Biochemist: The target is precorrin-2 dehydrogenase from Agrilactobacillus.

Target sequence: MKTYPVALKISGYQVLIVGGGRVALRKVRGLQDTGAHITVVAPVIKAEILPLVQQVEQREFQFRDLLDKDMVFCCTNSLQLNQRIARSANGDQLVNNTSAHEDSNFYNYAVLVEEELNILIGSEGHHIRATKALKEELKAYFQDKRR

Starting antibody Fv, heavy (HC) and light (LC) chains, each numbered sequentially: VH: QVQLVQSGAEVKKPGSSVKVSCKASGGTIDTHKISWVRQAPGQGLEWMGWISLLYEKTNYAQKFQGRVIITADESSNTAYMELNSLKSEDTAVYYCAKIEQEFNPNKPPGRSEFEVIWGQGTMVTVSS VL: DIVLTQTPLSLPVSLGDQASISCRSSQSLQHGFRPDRLHWYLQKPGQSPKLLIYKASNRASGVPDRFSGSGSGTDFTLKISRVEAEDLGVYFCSQETRIPPYTFGAGTKLELK

Computed backbone of the complex, before any changes:
């Protein structure tokens, strides 16, 4: 089923990120300046995440962490845990299982900012490495063009 | 198909306690929330609280805080509501209810299947 | 606490009349992109509430299309295009878009003149 690309106004959203690694950091960075309230839950959390979020829970995930969250990113190293988290969501939540696109009801885009424009690159979670590679290629193109 | 079947009517004296059961069949009680709602004769509906085994959490309406205890037993697939220090004003029909939006990755948030299941109600009469 | 105010509290009708019931919320029920979690129930004597309309405007399974819901934010309406005898009873609006307490309107009794 095809998705329809949109920009969402998420100021005031309660966003839960389960995981504290590189994927979690990327999601946290993409959420900056949106007005979202970001909670990160993981036993180990990269130091770069700490100043970027509103709430840190340095512990294992608990299912009560899902309560009253608008948007959830399942970003742990465990495929099985990510699946359990996504399947325990309710029908009012936006859920992105970063390890399984079929458990997700939304996808975010890679964003390249060039001057006053946003260039959005996405594959609905199907081609994550290709999306990242194209972003880097375009970034280099625009850097070269400015010279 | 999920059904909620409640225990039978009770007649209680002021100052005593009542414990109403709500047994699920065709599904489990370890869902997101099971709520308790009461209705005094000729009156409207009043939410008392919920329990979630999934979240390992309970929540009570302020009016009932300190008098109500909501519990659940996974092994018997049954939720319970206990109301203490009964007064004549507590005469009501007591309902358990499951009001739940199922997650569906192929539907927008809020557009997934909406599940509403009420127990048949339990009349509790508090009289001398 | 979100207060739901229903008007009228009593609505005398003749069979075949159009009926309209209002539910006004003390606070906006809007929460991001999600549909307003304002629901309508019909309760007949001696029965549990029966869901008619969920999330302001969606008819529940098996509910005739003479029932419709509309509104958003603070103002919601239930309409019955042609009242039938089976529609008599008490109508409640309810909200569950906020952290507890979840609340109900006082009810509107739809009754014959």
């Amino acid at each position: 089923m095809k998705t329809y690309p949109v920009a969402l106004k998420i100021s005031g959203y309660q966003v839960l990120i389960v995981g504290g690694g590189r994927v979690a950091l990327r999601k946290v960075r993409g959420l900056q300046d949106t007005g979202a309230h970001i909670t990160v839950v993981a036993p180990v959390i990269k130091a770069e995440i700490l100043p970027l979020v509103q709430q840190v829970e340095q512990r294992e995930f608990q299912f009560r962490d899902l309560l009253d969250k608008d948007m959830v990113f399942c970003c742990t190293n465990s495929l099985q845990l990510n699946q359990r988290i996504a399947r325990s969501a309710n029908g009012d939540q936006l859920v992105n299982n970063t390890s399984a696109h079929e458990d997700s009801n939304f996808y975010n885009y890679a964003v390249l900012v060039e001057e006053e424009l946003n260039i959005l690159i996405g594959s609905e979670g199907h081609h994550i490495r290709a999306t990242k590679a194209l972003k880097e290629e375009l970034k280099a193109y625009f850097q070269d063009k400015r010279r | 198909q999920v059904q909620l079947v409640q225990s039978g009517a009770e007649v209680k004296k002021p100052g005593s306690s009542v414990k109403v059961s709500c047994k699920a069949s065709g599904g489990t009680i370890d869902t997101h929330k099971i709520s308790w709602v009461r209705q005094a004769p000729g009156q409207g509906l009043e939410w008392m609280g919920w329990i979630s085994l999934l979240y390992e959490k309970t929540n009570y309406a302020q009016k009932f805080q300190g008098r109500v205890i909501i519990t659940a037993d996974e092994s018997s697939n049954t939720a319970y509501m206990e109301l203490n220090s009964l007064k004549s004003e507590d005469t009501a029909v007591y309902y358990c209810a499951k009001i739940e939006q199922e997650f569906n990755p192929n539907k927008p948030p809020g557009r997934s299947e909406f599940e509403v299941i009420w127990g048949q109600g339990t009349m509790v009469t508090v009289s001398s | 606490d979100i207060v739901l105010t229903q008007t009228p509290l009593s609505l005398p009708v003749s069979l075949g009349d159009q009926a309209s019931i209002s539910c006004r919320s003390s606070q906006s029920l809007q929460h991001g992109f999600r549909p307003d979690r304002l629901h309508w129930y019909l309760q007949k004597p001696g029965q549990s509430p029966k869901l008619l309309i969920y999330k302001a405007s969606n008819r529940a399974s098996g509910v005739p299309d003479r029932f419709s819901g509309s509104g958003s934010g603070t103002d919601f309406t239930l309409k019955i295009s042609r009242v039938e005898a089976e529609d008599l009873g008490v109508y409640f609006c309810s909200q569950e878009t906020r952290i507890p307490p979840y609340t109900f309107g006082a009810g509107t009794k739809l009754e014959l003149k």

Structural biologist: Every structure and binding outcome here is a computed prediction, with no assay behind it.

Biochemist: The first trial pairs HC L54I with HC P109F. L54, in CDR-H2, lies against target F63 and S88, and P109, in CDR-H3, against target D92, Q93 and L94. Should we expect the binder to improve?

Structural biologist: No, expect a steep decline. The variant has no reliably predicted binding mode. Branching near the backbone at 54, or trading a rigid proline for a bulky ring, could spoil the fit, but I cannot separate the two.

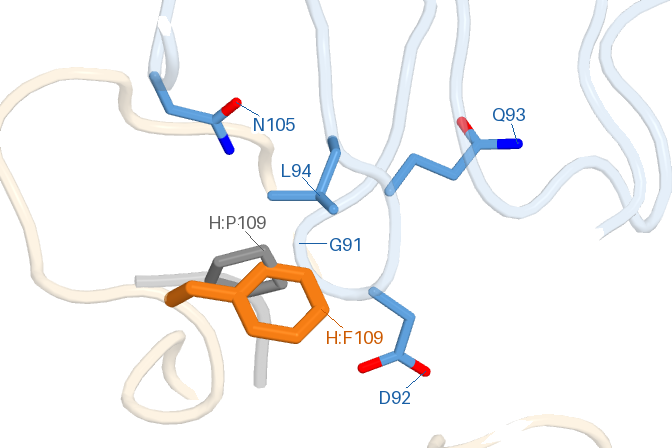
HC P109F near target G91, D92, Q93, L94 and N105, with the old side chain gray, the new one orange and the target's residues blue. Here and below, any dashes link polar atoms that lie close in one sampled model; the discussion ignores those that don't recur across predictions.

Biochemist: HC E102 and S112, both in CDR-H3, only graze target G91. Might a variant with HC E102D and S112I be expected to bind more poorly?

Structural biologist: Yes, much poorer binding is expected, and its placement is uncertain. Such faint original contacts do not explain that. Perhaps one or both mutations disturb the loop's shape.

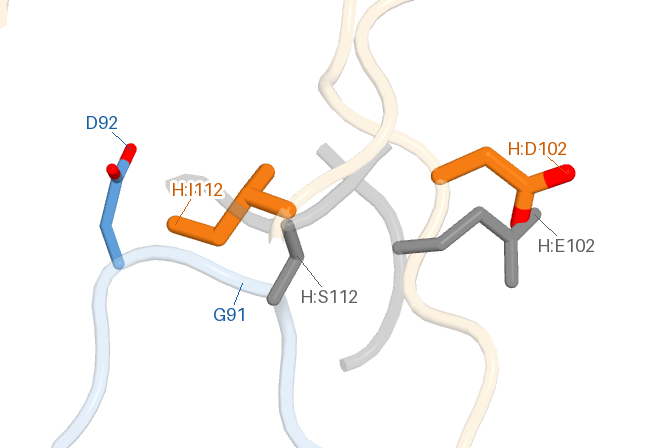
HC E102D and S112I, overlaid on the earlier design's pose, with target G91 and D92.

Biochemist: Next are HC Y55W and E56Y, in CDR-H2. Y55 rests against target F63, R64 and L67, and both residues hydrogen-bond to R64 through their backbones. Is this variant tighter or looser than the incumbent, our best design so far?

Structural biologist: Far looser, by prediction, with no dependable model of the complex. Two larger side chains may crowd this patch, and losing an acid near target R64 may also matter.

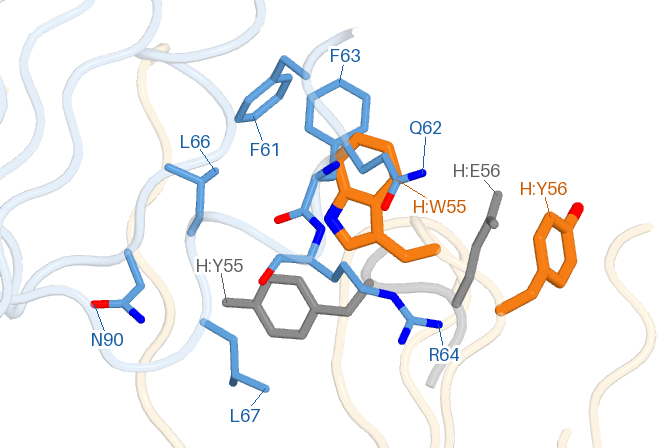
HC Y55W and E56Y, superimposed on the earlier design's pose, with target F61, Q62, F63, R64, L66, L67 and N90.

Biochemist: Another trial combines HC Y55L, at that same patch, with LC F33Y in CDR-L1, where the phenylalanine contacts target Y13 and L94. Should these go into affinity maturation?

Structural biologist: No, they seem to undermine predicted binding severely, and the docking is again unclear. Leucine lacks tyrosine's flat ring, while the hydroxyl added at LC 33 may sit badly in greasy surroundings. Either could be responsible.

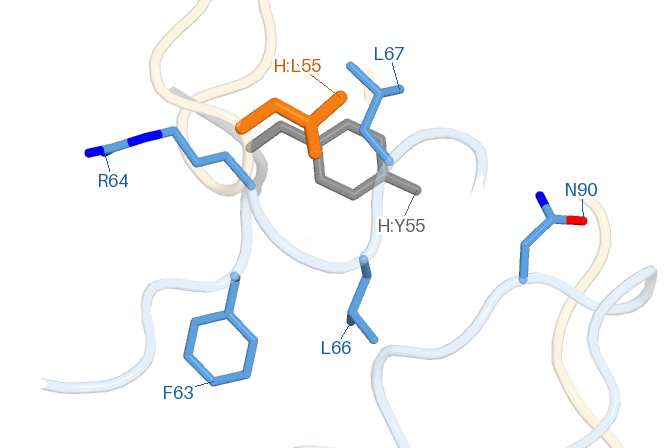
HC Y55L with target F63, R64, L66, L67 and N90.

Biochemist: If we introduce only LC F33I, replacing that ring beside target Y13 and L94, should we expect improvement?

Structural biologist: No, expect no meaningful change, so the starting design remains the incumbent. Isoleucine keeps the contact with target Y13 but not L94. LC R34 loses its packing and hydrogen bond with target D92, while HC F103 gains contact with target D103. An aromatic ring appears dispensable at LC 33.

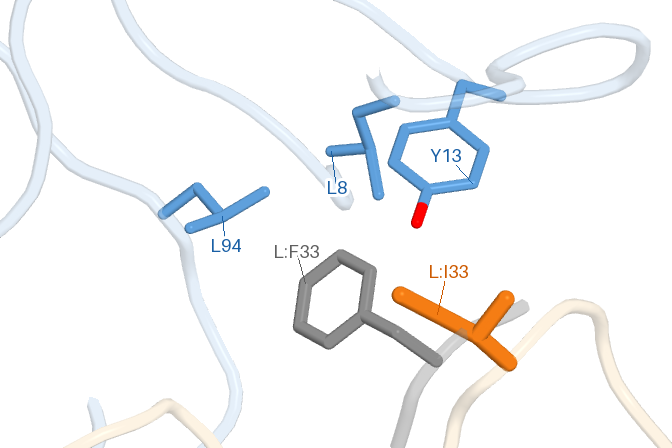
LC F33I with target L8, Y13 and L94.

Biochemist: In CDR-L1, LC R34 forms a salt bridge with target D70, touches target D92 and hydrogen-bonds to its backbone. LC R37 forms a salt bridge with D92. Might LC R34K with R37H bind more poorly?

Structural biologist: Yes, poorer binding is expected, with no trustworthy arrangement to inspect. Lysine keeps the charge but has different hydrogen-bonding geometry, and histidine is shorter and mostly neutral. A weaker hold on these aspartates is plausible, though neither mutation is isolated.

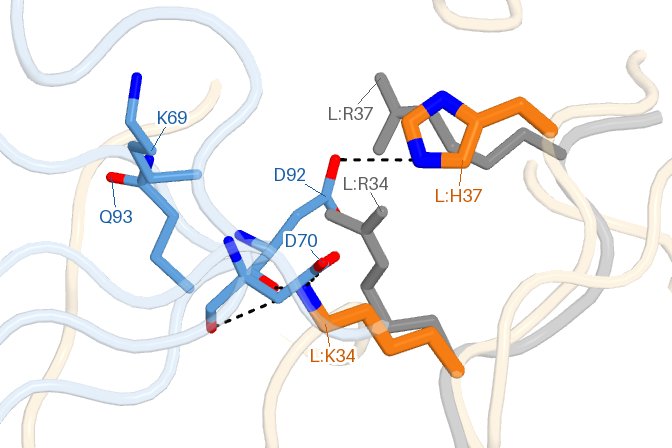
LC R34K and R37H with target K69, D70, D92 and Q93.

Biochemist: And LC R34F alone, changing the same arginine between target D70 and D92: tighter or looser?

Structural biologist: Tighter, in the prediction, and it becomes the incumbent. The ring settles against target Y13 and D70, and LC R98 in CDR-L3 gains a salt bridge with target D68. HC F103 picks up target D103, although HC H32 loses its hydrogen bond to target A89 and HC W50 leaves target L67. I infer that broad packing, with charge pairing nearby, outweighs what the arginine offered.

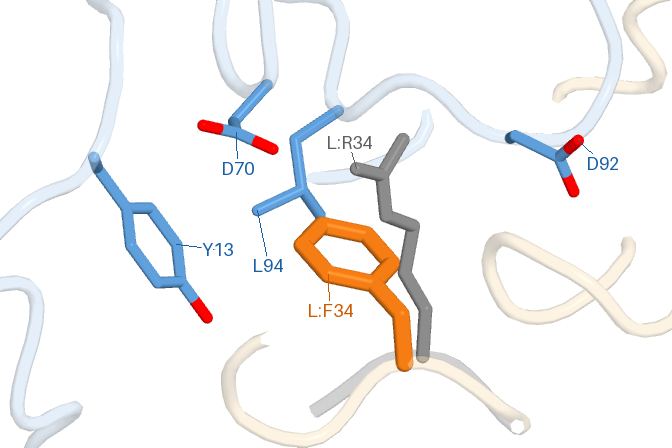
LC R34F with target Y13, D70, D92 and L94.

Biochemist: On that background come HC E102K and LC F33I. E102 just brushes target N90 and G91, while F33 now contacts target L8, Y13 and L94. Should the pair go into maturation?

Structural biologist: Yes, it seems to boost predicted binding, and both mutations carry forward. LC I33 hydrogen-bonds through its backbone to target Y13 and lies against L94, while LC F34 shifts from target Y13 to Q93. HC K102 makes only glancing contact, though its charge may suit this acidic surface. F33I made little difference earlier, but its neighbor has since changed, so I cannot credit the lysine alone.

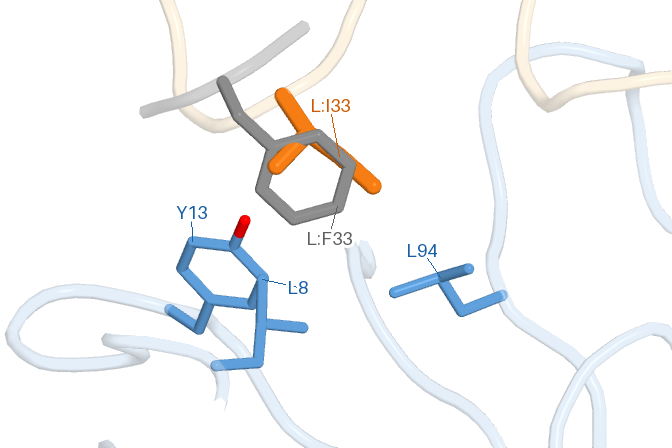
LC F33I with target L8, Y13 and L94.

Biochemist: HC Y55 still sits against target F63, R64 and L67, with its backbone bond to R64. If we introduce HC Y55R alone, should we expect improvement?

Structural biologist: No, expect a large decline, with no well-defined complex. Arginine brings positive charge near target R64 and removes a ring from a largely hydrophobic patch. Together with the tryptophan and leucine variants, which carried other mutations, this suggests that tyrosine's particular size and shape fit here.

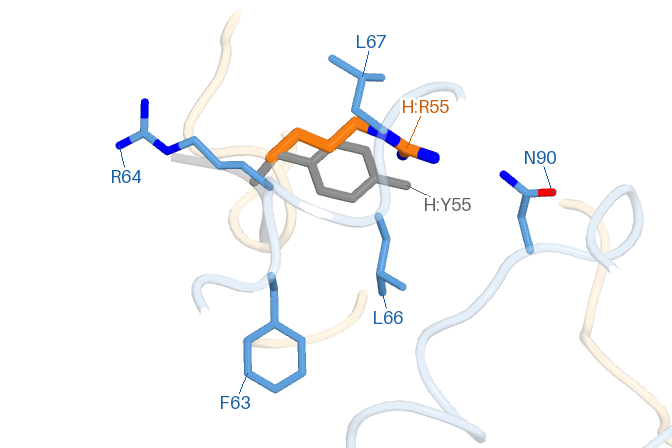
HC Y55R with target F63, R64, L66, L67 and N90.

Biochemist: LC G32 lies at the fringe of target Y13, and LC F34 spans target D70, D92, Q93 and L94. Might LC G32R with F34V bind more poorly?

Structural biologist: Yes, poorer binding is expected. The arginine reaches target G12 and Y13, but valine retains only D92. LC I33 gains contact with target Y13 and D70, while LC H31 loses its hydrogen bond and packing with D70. Valine may be too small, or the loop may need glycine's flexibility.

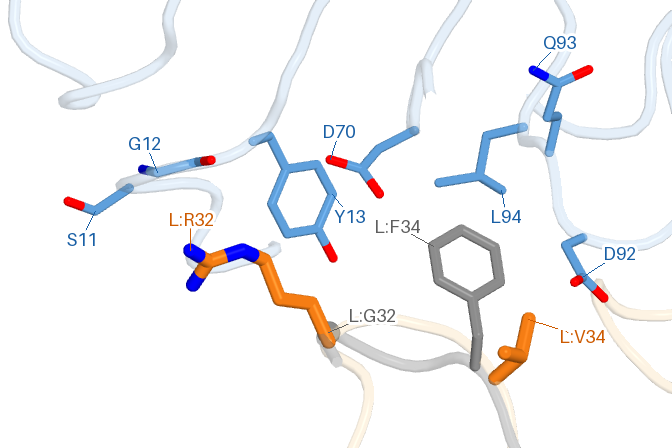
LC F34V and G32R with target S11, G12, Y13, D70, D92, Q93 and L94.

Biochemist: Now HC Q101D and N104D, in CDR-H3. Q101 touches target G91 and shares a backbone-to-backbone hydrogen bond with it; N104 has no persistent target contact. Tighter or looser than the incumbent?

Structural biologist: The prediction is tighter, and this is the new incumbent. HC D101 keeps the backbone bond but sits near the like-charged target D92, and HC D104 still makes no lasting contact. HC L54 loses target S88, and LC R37 packs less against D92. The contacts do not explain the gain; an effect on loop shape is only a guess.

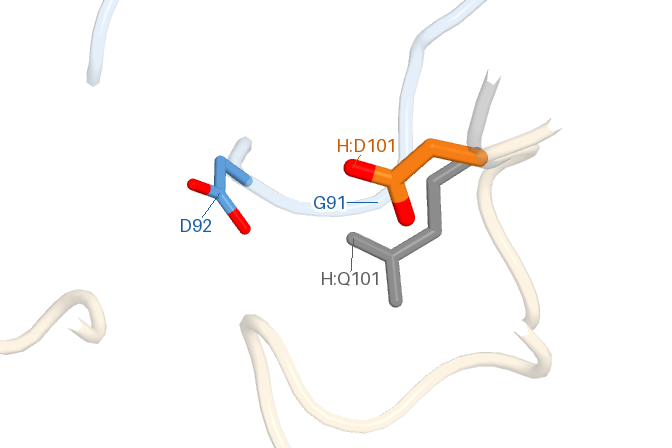
HC Q101D with target G91 and D92.

Biochemist: Consider HC D101Y with LC I33L. D101 has that bond to target G91, and I33 has its backbone bond to target Y13 and contact with L94. Should they go into maturation?

Structural biologist: No, they seem to undermine predicted binding badly. The tyrosine keeps the G91 bond and meets target N90, but leucine exchanges its predecessor's contacts for target L8. HC F103 loses a backbone hydrogen bond with target A89, and LC H31 lets go of target D70. Both loops seem to sit less well, despite the removal of a like charge.

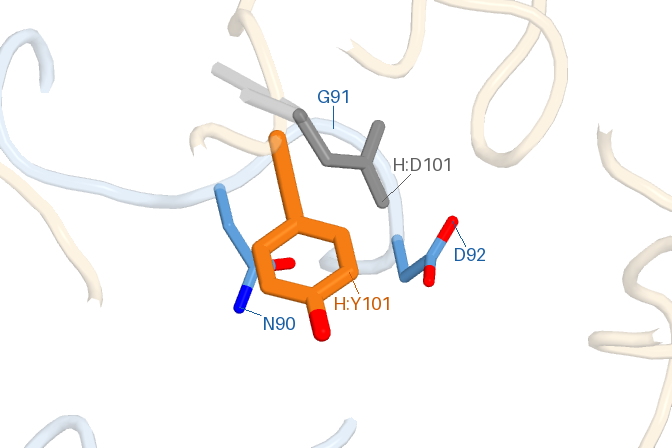
HC D101Y with target N90, G91 and D92.

Biochemist: HC G110 makes a backbone-to-backbone hydrogen bond with target G91. LC R98 forms salt bridges with target D68 and D70 and hydrogen-bonds to the backbone of D68 and K69. With HC G110S and LC R98D, should we expect improvement?

Structural biologist: No, expect a sharp decline. The serine makes no stable target contact, and LC D98 faces negative charge at D68 and D70. HC D101 and S112 gain interactions with target G91, apparently too little to compensate. Repulsion and the lost backbone bond could both contribute.

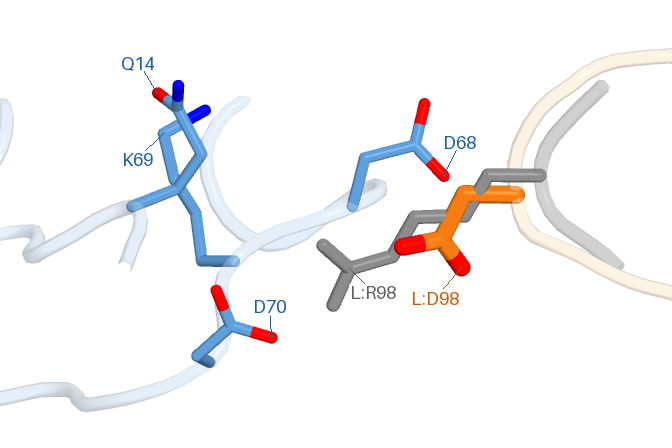
LC R98D with target Q14, D68, K69 and D70.

Biochemist: Might HC G110Y alone, at that glycine bonded to target G91, be expected to bind more poorly?

Structural biologist: Yes, poorer binding is expected. Like serine, tyrosine loses the bond and finds no lasting contact. LC F34 moves from target Q93 to Y13, and LC P35 meets target D92. Glycine probably allows a backbone shape or close approach that side chains obstruct.

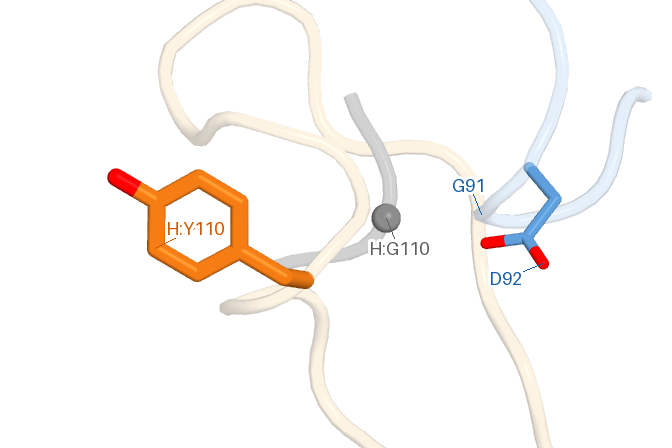
HC G110Y with target G91 and D92.

Biochemist: Which design is best overall?

Structural biologist: The one carrying HC Q101D, E102K and N104D with LC F33I and R34F. It is predicted to bind far better than the start, with a confidently modelled interface.

Final sequence: VH: QVQLVQSGAEVKKPGSSVKVSCKASGGTIDTHKISWVRQAPGQGLEWMGWISLLYEKTNYAQKFQGRVIITADESSNTAYMELNSLKSEDTAVYYCAKIEDKFDPNKPPGRSEFEVIWGQGTMVTVSS VL: DIVLTQTPLSLPVSLGDQASISCRSSQSLQHGIFPDRLHWYLQKPGQSPKLLIYKASNRASGVPDRFSGSGSGTDFTLKISRVEAEDLGVYFCSQETRIPPYTFGAGTKLELK

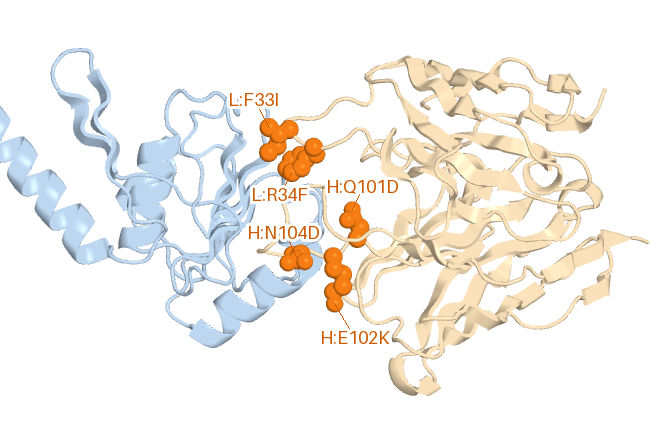
The whole final complex, with the target pale blue, the binder pale orange and side chains that differ from the start as orange spheres.

Biochemist: What does this target want from a binder?

Structural biologist: The predictions favor tyrosine at HC 55 against target F63, R64 and L67, flanked by HC W50, L54 and K57. In CDR-H3, they favor glycine at HC 110, whose backbone joins that of HC 101 in bonding to target G91. HC F103 covers target A89, N90, V95, D103 and N105, though it is never varied.

The target's acidic residues are met by positive side chains at LC R37, K55 and R98, and by a hydrogen bond from LC H31. Yet LC 34 favors a broad aromatic ring over arginine, beside a hydrophobic residue such as isoleucine at LC 33. HC D101, K102 and D104 are supported only in combinations.

The predictions most directly discourage arginine at HC 55 and bulk at HC 110. Paired mutations also caution against an acid at LC 98, a small side chain at LC 34, and replacing HC P109 or LC R37.